Interviewer: What is the target?

Designer: A DUF6932 family protein from Corynebacterium, possibly just one domain of it. Every structure and binding outcome here is a computer prediction, with nothing measured.

Interviewer: Here is the target sequence: MTQPNKFGVFPPIDPAGRVMVSGLNNVDSNRYLFTSDRVELFDELRTFTATFQNVFNIRSIWIGGSFLTTKPSPGDIDVTVLVDGATINQLIQACDPRVSFLDQAVLREFLKQNALRIDAYFLPWNPLITGKPSEDTNVYNQQRGYWDDWWQRQRQGRKMDNPDLTWTAPRQGYLEVIVNGYS

And the starting design, a 72-residue minibinder: SDIEKFFIEIFKLVNKVDDEKEIEKELEEVLKEVEELKKKKFKLLEDFVKEAKKIVILFFETIKKYRKRKKQ

A model of the two together, with the target as the first chain:
Amino acid sequence: MTQPNKFGVFPPIDPAGRVMVSGLNNVDSNRYLFTSDRVELFDELRTFTATFQNVFNIRSIWIGGSFLTTKPSPGDIDVTVLVDGATINQLIQACDPRVSFLDQAVLREFLKQNALRIDAYFLPWNPLITGKPSEDTNVYNQQRGYWDDWWQRQRQGRKMDNPDLTWTAPRQGYLEVIVNGYS
Amino acid sequence: SDIEKFFIEIFKLVNKVDDEKEIEKELEEVLKEVEELKKKKFKLLEDFVKEAKKIVILFFETIKKYRKRKKQ
Repeated sequence: MTQPNKFGVFPPIDPAGRVMVSGLNNVDSNRYLFTSDRVELFDELRTFTATFQNVFNIRSIWIGGSFLTTKPSPGDIDVTVLVDGATINQLIQACDPRVSFLDQAVLREFLKQNALRIDAYFLPWNPLITGKPSEDTNVYNQQRGYWDDWWQRQRQGRKMDNPDLTWTAPRQGYLEVIVNGYS
Repeated sequence: SDIEKFFIEIFKLVNKVDDEKEIEKELEEVLKEVEELKKKKFKLLEDFVKEAKKIVILFFETIKKYRKRKKQ
């Protein structure tokens, strides 16, 4: 039985970096879904993904936090959800009220109403394709870098403590699950 | 519309009900507001976002009211 450290932090499943998986159904069950609690949490992520994947054209889902450790019963699944920036613009142009779910307070209420134990943040995917960088592309690049770094940090304090520079090392790996992809 | 279908499917999932006629009755005001939003013309993005949020908040309140009635 793996034991947590003095802060309650379990060892990481993967050593560092972003481990790509080509769909929710291809996540290694033995490696990540090794308890019934983890299976149940992952089923909740499947429900979340099924709800939004075609509304926002979800590109991928980055899974980090304690779910990417050996912790037997994580309390939730921490995710950054990459959604297509062009699709968001189309929803706005069509006056589609579902754009409201990008607001974190609205999203948090949705998760509560559905009893989905997901700590989710939407990241609009706005890659530079041609020409000069736009504000949307600059924000995307900054946020992409932020979340890539954040999911590789190991907590070096109590859960309620503010993070500091000691959390930047050692690293842990996180999952990128491809949904609709990047093409 | 796929927007109306989206709200109906969420309601089904959250409350574990399958009777679409009952759901449409419960969501009547929400679905009306969706249709009214689609007809509007907005000059400012922030005005659209504000109105869109009101609809989703109404949807959440509708779910809460339904859930309370079923627990009594």

Where do they meet?

Designer: On a largely helical target surface comprising T47, T51, F52, V55 and parts of the stretch from L91 to N114, with C95, D96 and D103 in loops. The binder has three helices.

Interviewer: The first mutant combines F6L, L13F and F48R. Is it a stronger or weaker binder than the starting design?

Designer: Far weaker, by prediction, with no reliable pose. In the binder's first helix, F6 lies against target T51, F52, V55, R98 and F101, and L13 touches T47. In its third, F48 covers I92, C95, D96 and V99. Shrinking one ring and replacing another with a charge probably disrupts both patches, though I can't apportion blame.

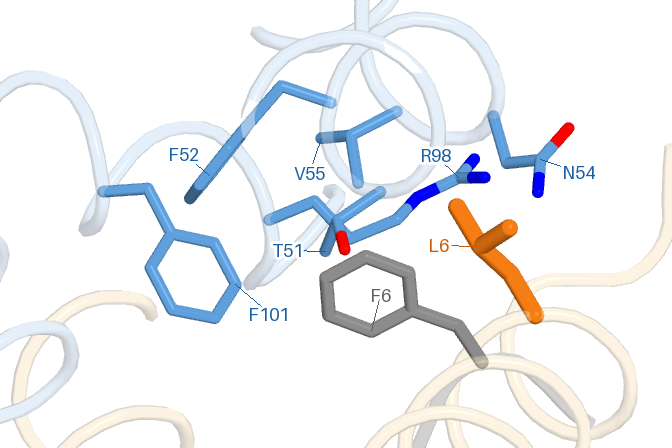
F6L near target T51, F52, V55 and F101, with the old side chain gray, the new one orange and target residues blue. Only one of the repeated predictions is pictured each time, with dashes for its possible hydrogen bonds; the description keeps to bonds found in a majority of the models.

Interviewer: How does L13M alone stack up against the starting design?

Designer: Ahead in predicted binding, so it becomes the current lead. Methionine touches target T47 just as leucine does. Its flexible, unbranched chain may fit better, but the contacts don't explain the gain.

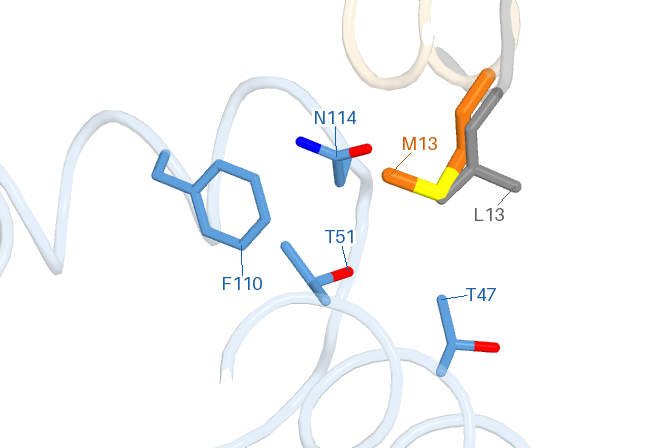
L13M near target T47, T51, F110 and N114.

Interviewer: Do I3V, L37I and V56K reduce binding?

Designer: Yes, sharply, in the prediction, and no dependable complex forms. Binder I3 and L37, from the first and second helices, flank target P97, while V56 in the third rests on S100 and F101. The first two substitutions are conservative, so a lysine charge against F101 is my main suspect.

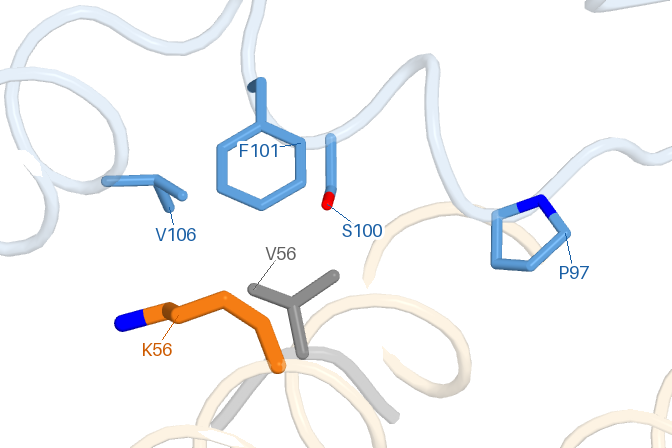
V56K near target S100, F101 and V106.

Interviewer: Does the mutant with F6P, F48E and F60D bind less well than the current lead?

Designer: Yes, it is predicted to bind far less well, without a credible pose. Binder F60, in the third helix, spans target F101, V106, E109, F110 and Q113. Aspartate there could repel E109, glutamate at 48 would neighbor D96, and proline may distort the first helix.

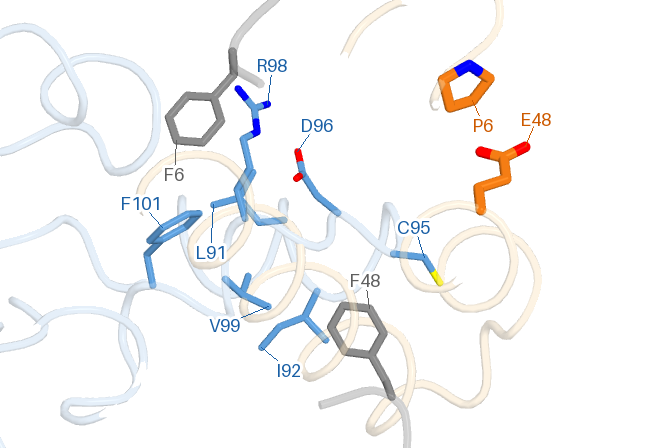
F6P and F48E laid onto the earlier pose, near target I92, D96, V99 and F101.

Interviewer: Rate F48D, K53Q and I55Y: do they help, hurt or make no difference?

Designer: They hurt predicted binding badly, leaving the placement uncertain. Binder F48 again gives way to an acid, and glutamine cannot keep K53's salt bridge to target D103. Binder I55, also in the third helix, has no lasting target contact to lose.

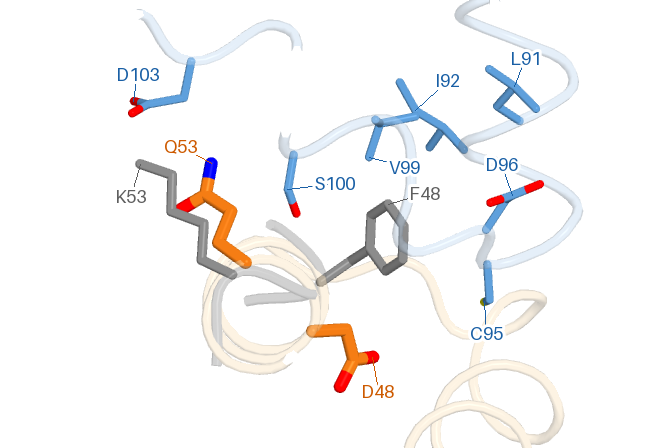
F48D and K53Q laid onto the earlier pose, near target I92, D96, S100 and D103.

Interviewer: Do I10Y, F48V and V56L leave affinity intact?

Designer: No, predicted affinity drops steeply, and the mutant finds no convincing position. Binder I10, in the first helix, fits against target T51 and F110. Tyrosine there and leucine at 56 may crowd the interface, while valine may underfill F48's space. Staying largely nonpolar seems insufficient.

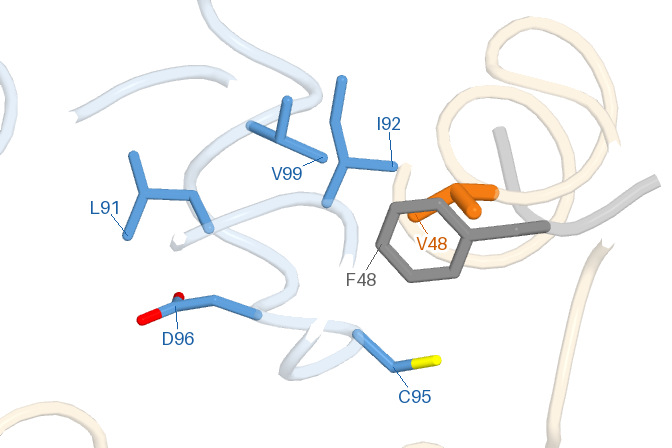
F48V near target I92, C95, D96 and V99.

Interviewer: With D2Y, I3K and F48Q, is the mutant stronger or weaker?

Designer: Much weaker in the model, with no trustworthy pose. In the current lead, D2 only grazes target R98, but I3 lies along D96, P97 and R98. Lysine could clash electrostatically with R98, and glutamine probably suits F48's greasy patch poorly.

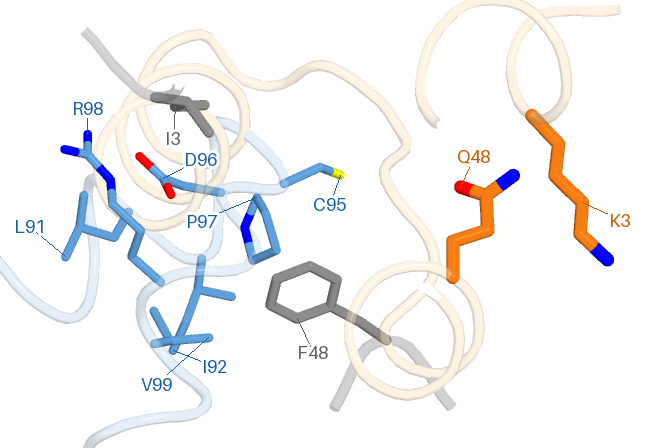
F48Q and I3K laid onto the earlier pose, near target I92, P97, R98 and V99.

Interviewer: How do V49K, K64R and R67K compare with the current lead?

Designer: They come out ahead in predicted binding and are all carried forward. All sit in the third helix. K64 has no stable contact in the previous lead, whereas R64 forms a salt bridge with target E109, perhaps through its longer reach. K49 now brushes S100, and K67 keeps a hydrogen bond to Q113's backbone but drops the side-chain one. The bridge is a plausible cause, though it isn't isolated.

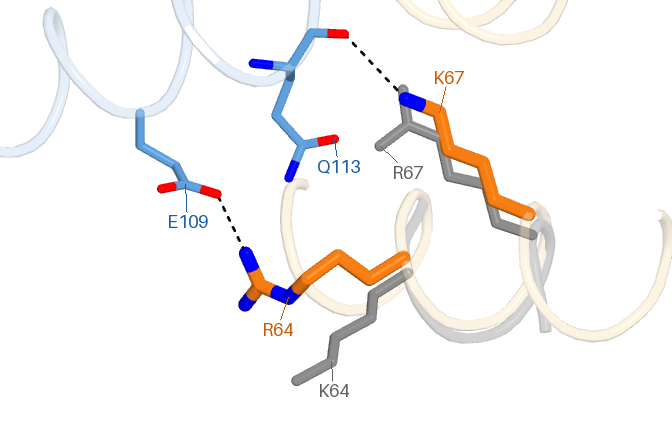
K64R and R67K near target E109 and Q113.

Interviewer: Do V14A, K38Q and L45V reduce binding?

Designer: No, they increase predicted binding, making this the current lead. Binder A14 still touches target Q113, and its backbone now hydrogen-bonds to N114. In the second helix, Q38 hydrogen-bonds to A94's backbone, which lysine only skims. V45 retains L45's contact with I92. Binder I10 gains F101 and M13 gains N114, although A52 loses its hydrogen bond to S100 and F60 loses V106. Smaller side chains may let the first helix settle closer, but the credit is shared.

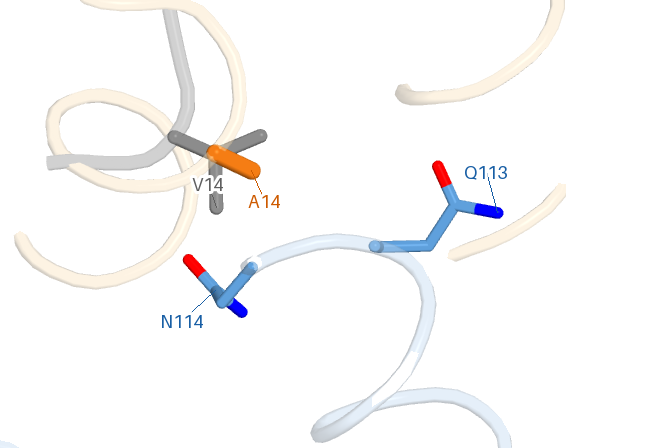
V14A near target Q113 and N114.

Interviewer: Does the M13T, F60R and I63Q mutant bind less well?

Designer: Yes, far less well by prediction, and its docking is unresolved. In the current lead, M13 reaches target F110 and N114, F60 meets F101 and F110, and I63, in the third helix, leans on Q113. Making all three polar probably strips the hydrophobic cover from those target rings.

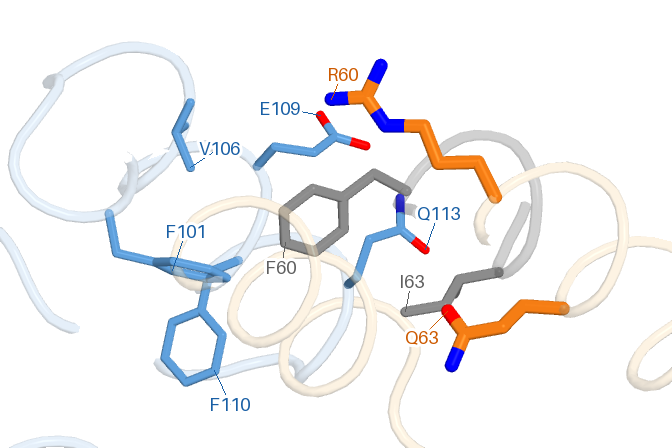
F60R and I63Q laid onto the earlier pose, near target F101, E109, F110 and Q113.

Interviewer: How would you rate I3E, A14S and K40V?

Designer: Very harmful to predicted binding, with no secure pose. Glutamate replaces I3's nonpolar contact with target P97 and brings a charge near D96. Serine adds polarity beside Q113, while binder K40, in a loop, has only a glancing contact with C95. I suspect I3E most.

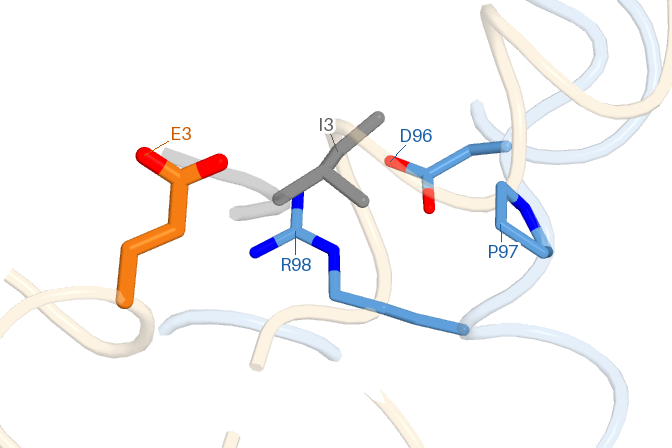
I3E laid onto the earlier pose, near target D96, P97 and R98.

Interviewer: Does affinity survive I3F, M13I and F48R?

Designer: No, computed affinity plunges, and no clear binding mode emerges. Arginine again replaces the ring covering target I92 and V99. Phenylalanine may be too bulky beside P97, and branched isoleucine may lack methionine's reach toward F110.

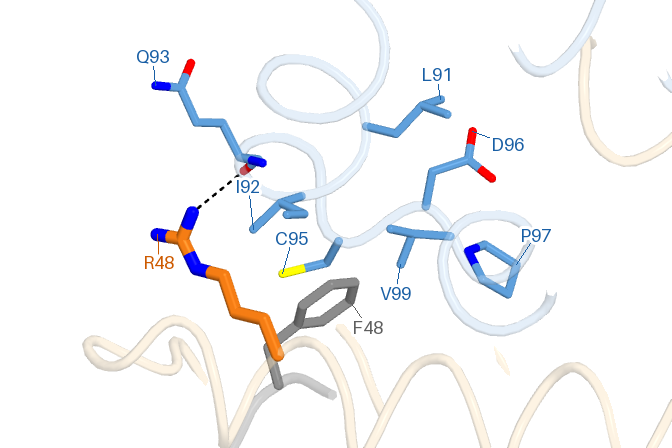
F48R near target I92, C95, D96 and V99.

Interviewer: Is K67P stronger or weaker than the current lead?

Designer: Neither, it is predicted to be about on par, so lysine stays. In the current lead, K67 hydrogen-bonds to both the backbone and side chain of target Q113, while proline makes no persistent contact. Target V106 also trades binder V56 for F60. Those hydrogen bonds appear dispensable, and proline may be tolerated this near the chain's end.

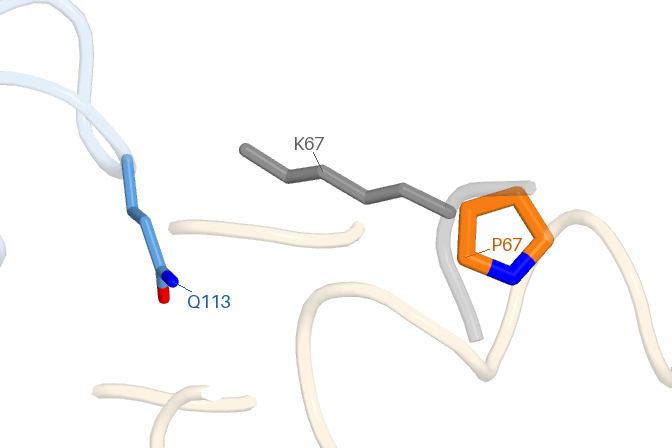
K67P near target Q113.

Interviewer: Where do D2E, I3W and I63Q stand against the current lead?

Designer: Far behind in predicted binding, lacking a believable pose. Binder position 2 stays acidic and hardly meets target R98 anyway. More likely, tryptophan overfills I3's place beside P97, or glutamine spoils I63's fit against Q113.

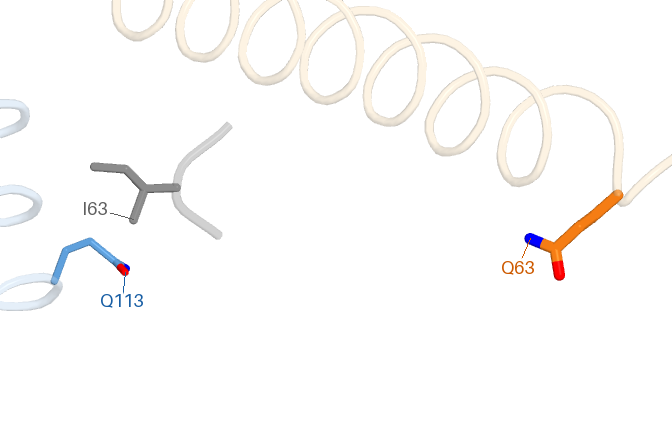
I63Q laid onto the earlier pose, near target Q113.

Interviewer: Do L37R, K40Y and K67D reduce binding?

Designer: Yes, greatly, says the prediction, and the binder's position becomes doubtful. Arginine puts a charge where L37 rests on target P97, my likeliest explanation. Tyrosine adds bulk near C95. Position 67 tolerates proline, though aspartate's charge could matter.

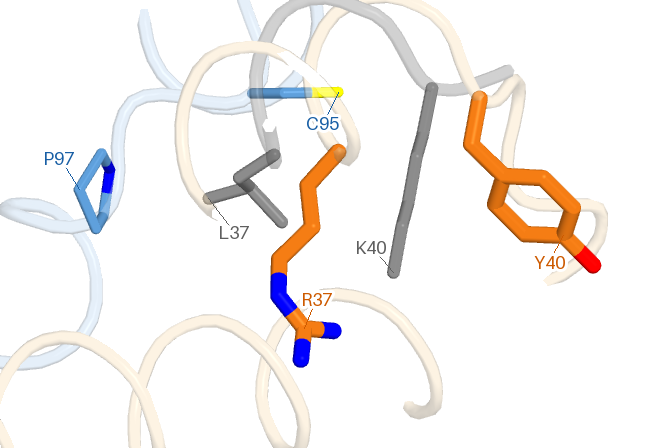
L37R and K40Y near target C95 and P97.

Interviewer: Does F6Y alone bind less well?

Designer: Yes, it is expected to bind less well, though it still docks. Tyrosine hydrogen-bonds to target T51's backbone and keeps most of F6's neighbors, but loses F52. Binder A52 regains its bond to S100, while I10 loses T51, Q38 loses A94 and V56 loses V106. Accommodating the hydroxyl seems to shift the binder, costing more than the new bonds repay.

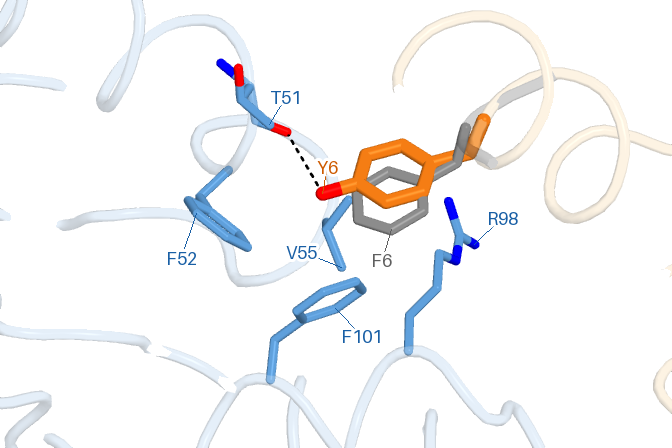
F6Y near target T51, F52, V55 and F101.

Interviewer: Do S1M, F6Y and Q38D together help or hurt?

Designer: They hurt predicted binding severely, with no settled pose. F6Y alone costs less, so the additions apparently matter. Binder S1, at the chain's start, makes no regular target contact. Aspartate at 38 is shorter than glutamine and cannot donate a hydrogen bond to target A94's backbone, making it the likelier culprit.

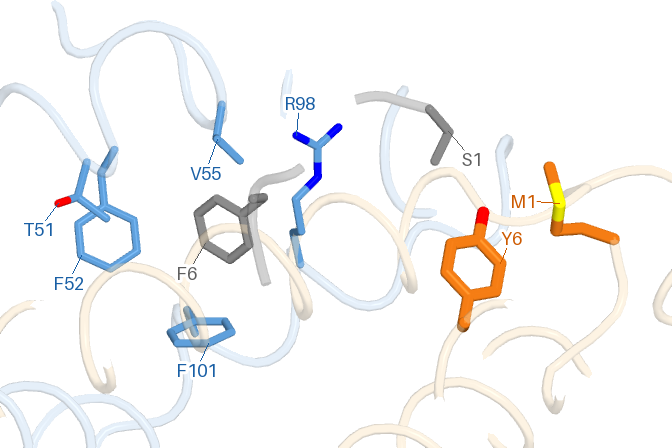
F6Y and S1M laid onto the earlier pose, with target T51, F52, V55 and F101.

Interviewer: Which design is best overall?

Designer: The one carrying L13M, V14A, K38Q, L45V, V49K, K64R and R67K. Its predicted binding is far better than the start's, and its modelled interface is confident.

Its sequence is: SDIEKFFIEIFKMANKVDDEKEIEKELEEVLKEVEELQKKKFKLVEDFKKEAKKIVILFFETIRKYKKRKKQ

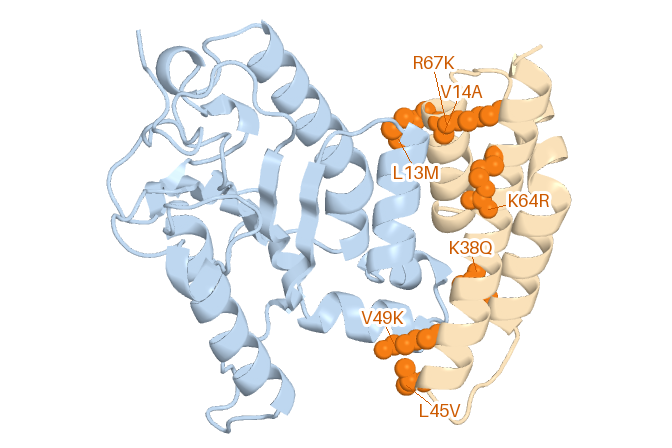
The final complex, with the target pale blue, the binder pale orange and side chains that differ from the start as orange spheres.

Interviewer: So what does this target want?

Designer: The predictions favor a closely fitted hydrophobic center. Binder F6 serves target F52 and V55, F48 covers I92 and V99, and F60 meets F101 and F110. Medium-sized aliphatic residues fill in, with I3 and L37 around P97, and I10 and V56 against F101. Methionine is favored over leucine at 13.

Around that center, the best design has small residues at 14 and 45, Q38 bonding to A94, and positive K53 and R64 facing D103 and E109. The hydrogen bonds at 67 look optional.

The predictions argue against tyrosine at 6, and against charges or large size changes in the center. Every mutant altering I3 or F48 fares far worse, but always alongside other substitutions, so their individual importance remains an inference.